An isoleucine in a loop, and the minibinder around it

An isoleucine sits in a loop of a Nitrosomonas protein that contains a C-type lysozyme inhibitor domain. That protein is our target, and a 75-residue minibinder meets the isoleucine with both of its helices and the loop between them. All structures and outcomes here are computed predictions, with nothing measured at the bench.

The target: MKRFLKYFILFPLLAILTSCTPLTSPNPMAAVISSVIFVSDSGQAVRAVYRDDDTVTLTFPDGRMEILNLAISASGARYVAGENEWWEHQGEATYSTSNQTIFTGRLQIPAQ

The starting binder: SAAELRELNRIDDAMDAFMEGLLDAIRAEGIDPDPSLTVDQWADTPLVRLYKRVNRAMREFRIRNLPLRARLLAQ

Predicted complex (target, then binder):
């Protein structure tokens, strides 16, 4: 009897834990930390969505989206995917591919 | 205000200096920081793990304060 009681109590407790803990989701509606817009001198805008899974999602003016992963840097916040890099520091950001910067923008207040 | 923005930049500069010191320590262990790698692709040492934790915490501070920085820049 004693082992059955432990077994029955443990099973409901385990089910409660699995119900109460968020299932590890392979998608990545990881919590958004911030969503901001960077605008170039030519008026092109890139939206950057930073999540607590160490990613940033960029949306380019043509609607293309790219997810980059947190990378090593001495300064700022740097994210990479293959040869592509997004680097933000003190409100300025660059997007580079194959070491060639193709976007430079300044932080703008969202919802303007 | 300009004073608030300067203070945010001072905090950023202090975090940059601390991260550079950690990278120097990692280089001293014989691990060359490869800018093409993600943090998960580096060797798994205690110092690299410390760097990852600090990098994540400082990155979270920076990105959480981006909206505030945007307001201050607009003033």
């Amino acid at each position: 009897m004693k082992r059955f009681l432990k077994y029955f109590i443990l099973f409901p407790l385990l089910a409660i834990l699995t119900s109460c803990t968020p299932l590890t989701s392979p998608n990545p509606m990881a919590a958004v930390i911030s969503s901001v817009i960077f605008v170039s001198d030519s008026g092109q805008a890139v939206r950057a969505v930073y999540r607590d899974d160490d990613t940033v999602t960029l949306t380019f003016p043509d609607g293309r989206m790219e997810i980059l992963n947190l990378a090593i840097s001495a300064s700022g916040a740097r994210y990479v995917a293959g040869e592509n890099e997004w680097w933000e520091h003190q409100g300025e950001a660059t997007y580079s591919t194959s070491n060639q910067t193709i976007f430079t923008g300044r932080l703008q207040i969202p919802a303007q | 205000s300009a004073a608030e923005l300067r203070e945010l930049n001072r905090i950023d500069d202090a975090m940059d200096a601390f991260m550079e010191g950690l990278l120097d320590a990692i280089r001293a262990e014989g691990i060359d920081p490869d800018p093409s790698l993600t943090v998960d692709q580096w060797a798994d040492t205690p110092l690299v793990r410390l760097y990852k934790r600090v990098n994540r915490a400082m990155r979270e501070f920076r990105i959480r304060n981006l909206p505030l920085r945007a307001r201050l820049l607009a003033q």

The binder's Leu23, Trp42 and Tyr51 gather around that isoleucine, Ile72. Its first helix also reaches the target's His89 and Gln90, while its second runs from target Asp54 across Ile33, Tyr50, Val36, Leu107 and Ile109. Each step mutates the template, the best binder so far, and only improvements carry forward.

Do Trp42→Phe and Arg71→Glu make the association less stable? No, it is predicted to become far more stable, and both enter the template. In the binder's loop, Phe42 keeps the contact with target Ile72, and Val39 now rests against target Leu70. Position 71, on the second helix, loses a faint touch on target Ile109. The smaller ring may fit better, but this step cannot separate the mutations.

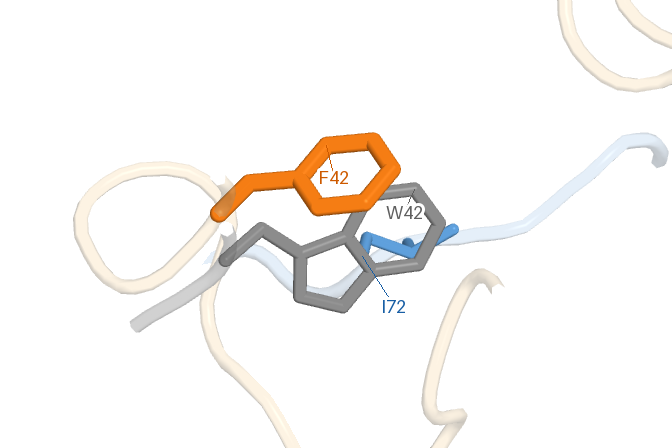
Trp42→Phe beside target Ile72, with the old side chain gray, the new one orange and target residues blue. Dashes in these pictures mark polar contacts in a single prediction; the discussion ignores those that don't recur across predictions.

With Val39→Arg and Ala43→Ser, would the binder hold on more firmly? No, about as firmly as before, by prediction. Arg39 gives up valine's backbone hydrogen bond to target Leu70 and its packing against Leu70 and Ala71, while position 43 stays out of steady contact. A new hydrogen bond from binder Arg56 to the backbone of target Asp52 may compensate.

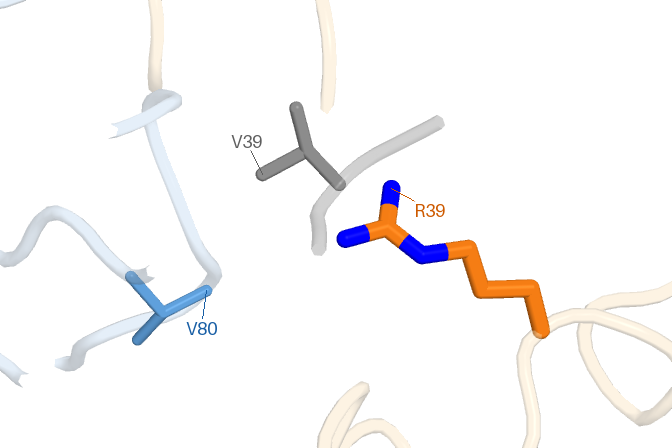
Val39→Arg with target Val80, the old binder overlaid on the new pose.

What do Asn55→Leu and Arg64→Thr do to complex formation? It is predicted to be favoured, and both second-helix mutations are kept. Asn55 only skims target Leu70 and Ala71, whereas leucine settles against Leu70. Thr64 retains little of arginine's contact with target Ile33. Pairing nonpolar side chains at position 55 is a plausible benefit, though it is not tested alone.

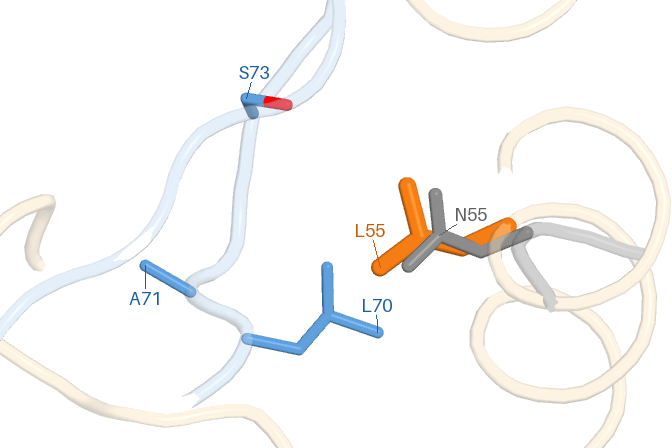
Asn55→Leu with target Leu70, Ala71 and Ser73.

Does Asp12→Asn improve, impair or maintain binding? The prediction is that it maintains it. On the first helix, the neutral amide stays against target Gln90 but drops aspartate's hydrogen bond to target His89, which suggests that bond is dispensable.

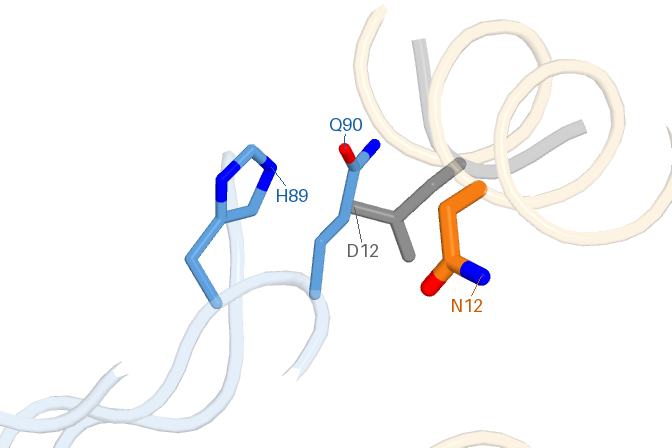
Asp12→Asn with target His89 and Gln90.

Do Arg62→His and Ile63→Trp undermine what the template does well? Yes, predicted binding falls sharply. His62 swaps a hydrogen bond to the backbone of target Gly76 for one to Glu88. Trp63 still meets target Ile33 and Tyr50 but loses the hydrogen bond to Ser34, and binder Leu66 comes away from target Val36 and Tyr50. The bulky ring may be lifting the second helix, though either mutation could be responsible.

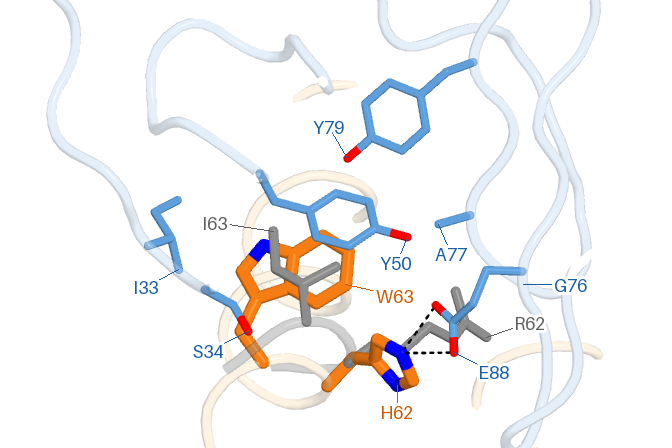
Ile63→Trp and Arg62→His amid target Ile33, Ser34, Tyr50, Gly76 and Glu88.

Should we worry that Pro35→Gln might wreck binding? Yes, binding is predicted to worsen greatly. The backbone hydrogen bond to target Arg78 disappears, and binder Thr38 and Val39 leave target Asn69 and Ala71, although Val39 picks up Ile72. Proline restricts the backbone, so it probably holds this loop in shape.

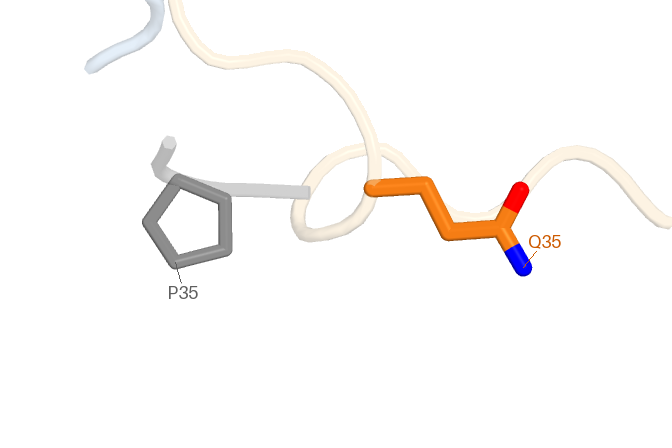
Pro35→Gln, the old binder overlaid on the new pose, with no target residue near enough to draw.

Do Leu55→Phe and Leu66→Ile destabilize the association? Yes, the modelled complex is far less stable. Phe55 keeps target Leu70 and adds Ser73, but binder Tyr51 loses its packing against target Ile72. Ile66 touches the same target residues as leucine: Val36, Tyr50, Glu88 and Leu107. Crowding by the ring or isoleucine's different branching could be to blame.

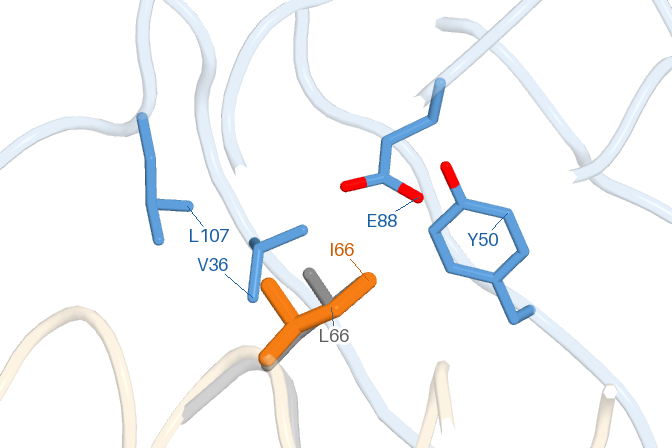
Leu66→Ile with target Val36, Tyr50, Glu88 and Leu107, the old binder overlaid on the new pose.

Would Val39→Phe give a firmer hold? No, the computed hold is about the same. The ring still lies against target Leu70, but the backbone hydrogen bond there and the contact with Ala71 go, as does a backbone bond from binder Leu37 to target Ile72. As with arginine, position 39 seems more tolerant than its contacts suggest.

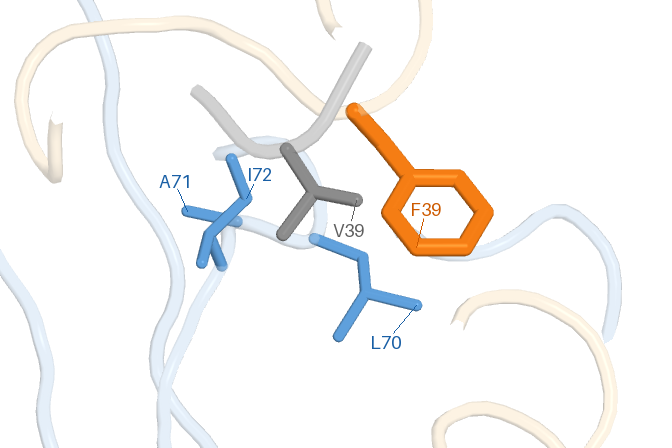
Val39→Phe with target Leu70, Ala71 and Ile72.

How do Asp13→Glu and Arg62→Asn affect complex formation? They are predicted to leave it essentially unaffected. Glu13 merely brushes target Gln90, where aspartate makes a hydrogen bond, and the shorter Asn62 no longer reaches target Gly76. Neither polar link appears essential, though a new contact between binder Glu60 and target Ile33 may offset the losses.

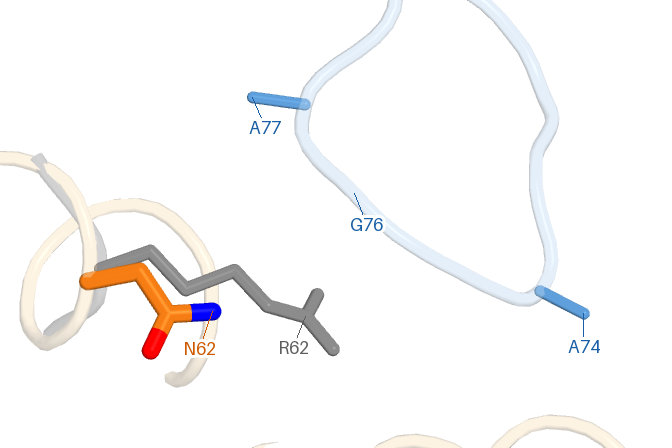
Arg62→Asn with target Ala74, Gly76 and Ala77.

Does Asp34→Gly help binding, hurt it or leave it alone? It is expected to hurt. Asp34 only grazes target Ile72, and glycine makes no lasting contact. Elsewhere, binder Thr38 leaves target Asn69, and binder Asp12 loses its bond to target His89. The cost may lie in the shape of the binder's loop.

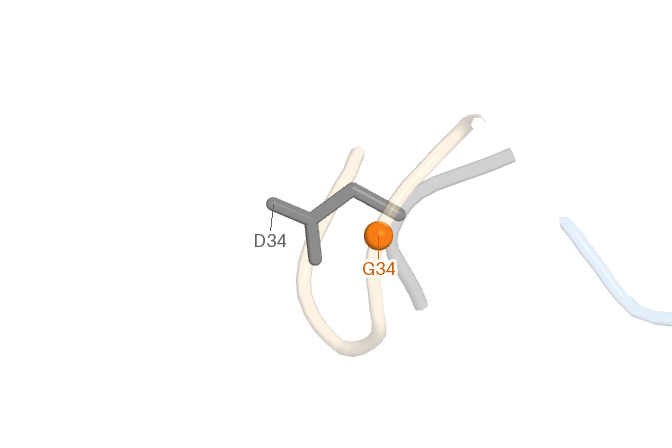
Asp34→Gly, the old binder overlaid on the new pose, with no target residue within drawing range.

Does Asp34→Trp undercut the template? Yes, predicted binding is weaker. Despite its size, tryptophan finds no steady partner, and binder Thr38 again parts from target Asn69. Since both a tiny and a large replacement do worse, aspartate itself may help organize the loop, as it often does in turns.

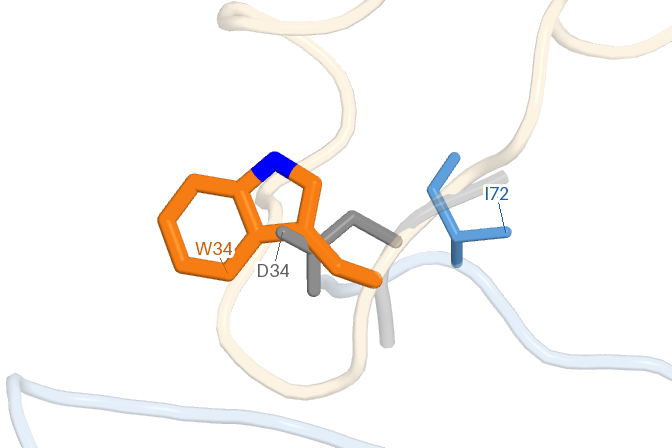
Asp34→Trp with target Ile72.

Are Arg56→Asn and Leu73→Lys cause for concern? Yes, binding is predicted to worsen. Neutral Asn56 cannot keep the salt bridge to target Asp54. Near the end of the same helix, Lys73 trades target Leu107 for Ile109 and brings a positive charge close to target Arg106. Both changes look electrostatically unfavourable, and their shares are unknown.

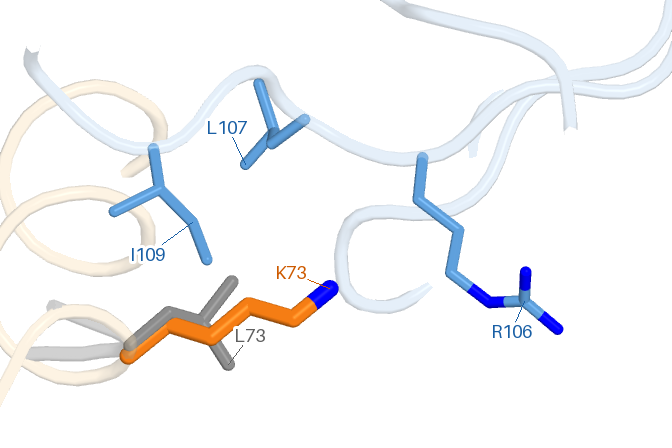
Leu73→Lys with target Arg106, Leu107 and Ile109.

Does Asp12→Glu make the association less stable? No, it becomes more stable in the model, and Glu12 joins the template. It keeps target Gln90 and loses the bond to His89, while binder Asn9 and Asp16 gain hydrogen bonds to target Gln90 and Gly76, respectively. The longer side chain may let the first helix sit better. Other links vanish, including binder Arg59's salt bridge to target Asp54, so the contacts explain the gain only partly.

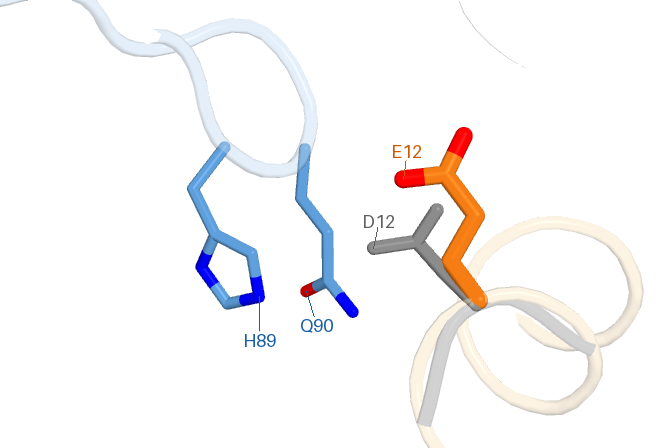
Asp12→Glu with target His89 and Gln90.

Would the reversal Glu71→Arg tighten the hold? No, the predicted hold is about as firm as before. Either side chain just skims target Ile109. This indifference to charge suggests that Phe42 accounts for the earlier gain from Trp42→Phe and Arg71→Glu.

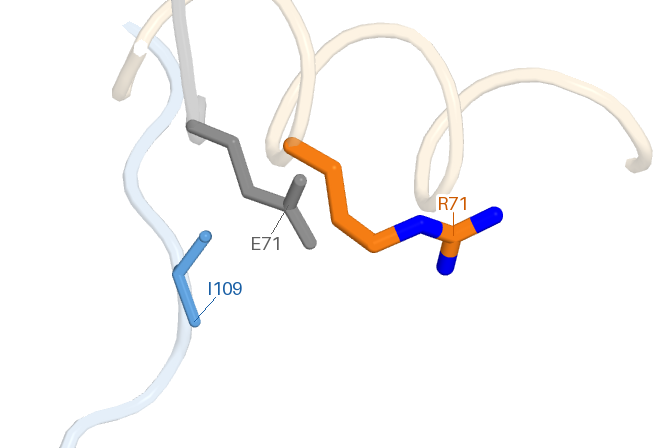
Glu71→Arg with target Ile109.

What happens to complex formation with Glu20→Leu and Ser36→Trp? It is predicted to stay much the same. On the first helix, Leu20 touches target Ala74 just as glutamate does. In the loop, serine hardly reaches target Val80, whereas tryptophan spreads over Val80, Glu83, Asn84 and Glu85. Covering that mostly polar surface may offer a large ring little reward.

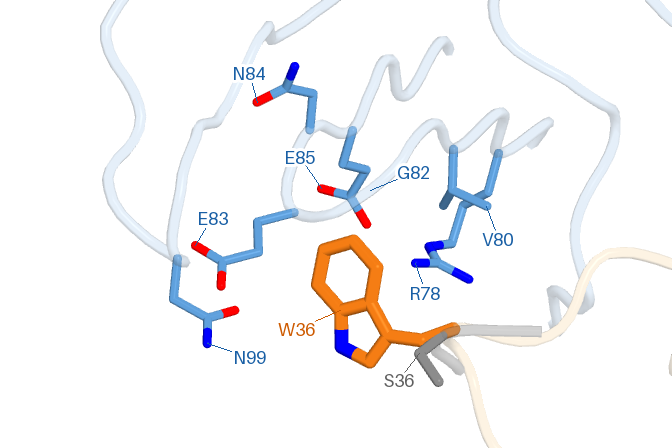
Ser36→Trp with target residues including Val80, Glu83, Asn84 and Glu85.

Do Asp16→Leu and Arg59→Met improve, impair or maintain binding? They are expected to impair it severely. Leu16 lies along target Ala74, Ser75 and Gly76 but cannot make aspartate's hydrogen bonds to Gly76 and His89. Met59 touches target Leu70, Ala77 and Tyr79, without arginine's hydrogen bonds to Tyr79 and the backbones of Arg51 and Thr55. Nonpolar contact seems a poor substitute in at least one of these places.

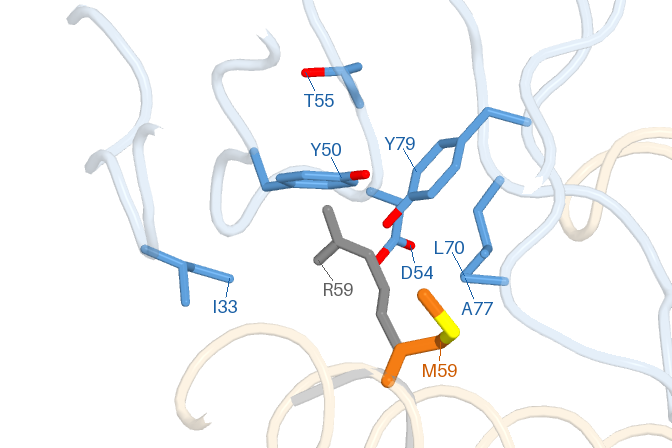
Arg59→Met with target residues including Asp54, Thr55, Leu70, Ala77 and Tyr79.

Do Arg59→Asn and Ile63→Leu undermine the template? No, predicted binding keeps pace. Asn59 loses arginine's hydrogen bonds and touches only target Ala77. Leu63 preserves the links to target Ile33, Tyr50 and Ser34 and adds Ala77. Arg59 therefore looks replaceable, which casts suspicion on Asp16→Leu in the previous step, although Leu63 could be masking a loss here.

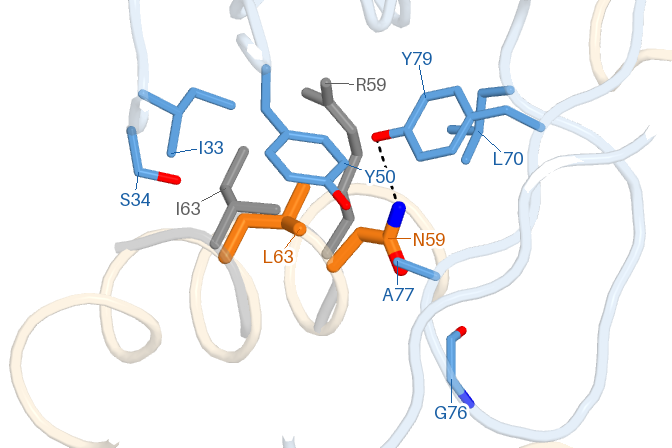
Arg59→Asn and Ile63→Leu amid target Ile33, Ser34, Tyr50, Ala77 and Tyr79.

Should we fear for binding with Glu71→Val? No, the model suggests it leaves binding alone. A glancing contact with target Ile109 disappears, and an edge position that accepts either charge apparently accepts a nonpolar side chain too.

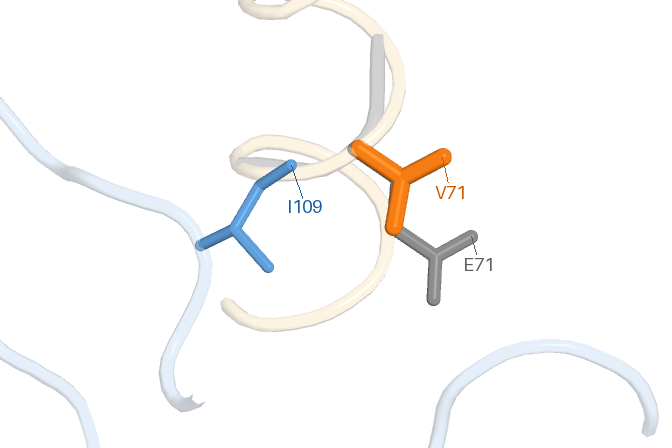
Glu71→Val with target Ile109, the old binder overlaid on the new pose.

Does Leu66→Val loosen the association? Yes, it is predicted to be far less stable. Leucine spans target Val36 and Tyr50, while the shorter valine touches Val36 and Leu107 and misses Tyr50. Binder Arg59 also rearranges its contacts. Valine, like the isoleucine tried earlier, branches next to the backbone, which may suit both this patch and the helix less well.

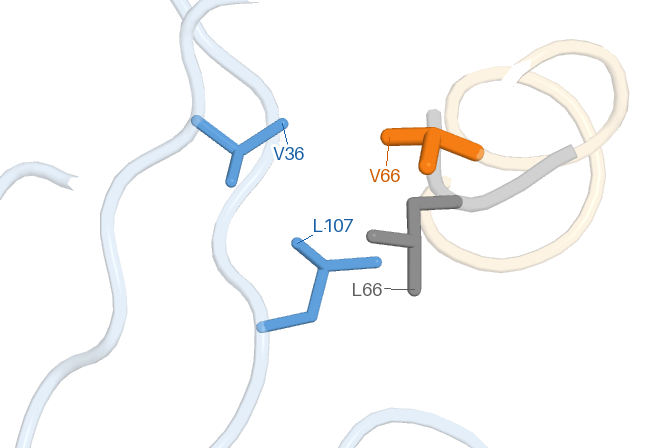
Leu66→Val with target Val36 and Leu107, the old binder overlaid on the new pose.

The best design overall carries Asp12→Glu, Trp42→Phe, Asn55→Leu, Arg64→Thr and Arg71→Glu. It is predicted to bind far better than the starting binder, with a confidently modelled interface.

Its sequence: SAAELRELNRIEDAMDAFMEGLLDAIRAEGIDPDPSLTVDQFADTPLVRLYKRVLRAMREFRITNLPLRAELLAQ

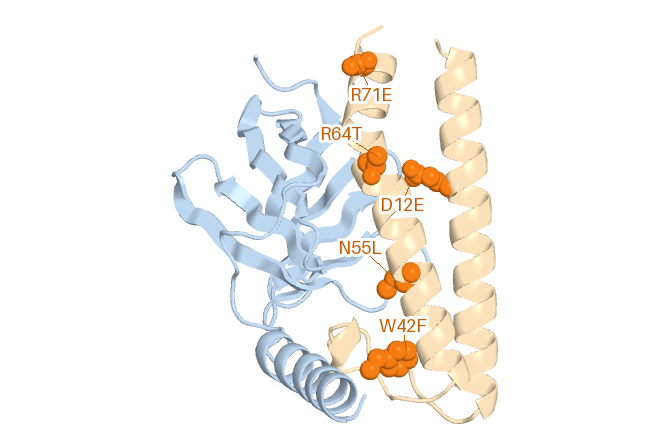
The final complex, with the target pale blue, the binder pale orange and side chains that differ from the start as orange spheres.

So what does this target want? The predictions favour well-fitted nonpolar side chains on two patches. Around target Leu70 and Ile72, that means binder Phe42 and Leu55, each introduced alongside another mutation, together with Leu23 and Tyr51. Over target Ile33, Val36 and Tyr50, it means leucine at binder position 66 and isoleucine or leucine at 63.

Among the binder's polar residues, they favour Glu12 beside target Gln90, and probably Asp16 bonded to target Gly76 and His89, and Arg56 paired with target Asp54. The binder's loop does best with Asp34 and Pro35 intact, while positions 39 and 71 tolerate variety.

Above all, the predictions argue against replacing the binder's Pro35 or shortening its Leu66. With less certainty, because the mutations come in pairs, they also discourage bulky rings at 55 and 63, a nonpolar residue at 16, and a positive charge at 73, next to target Arg106.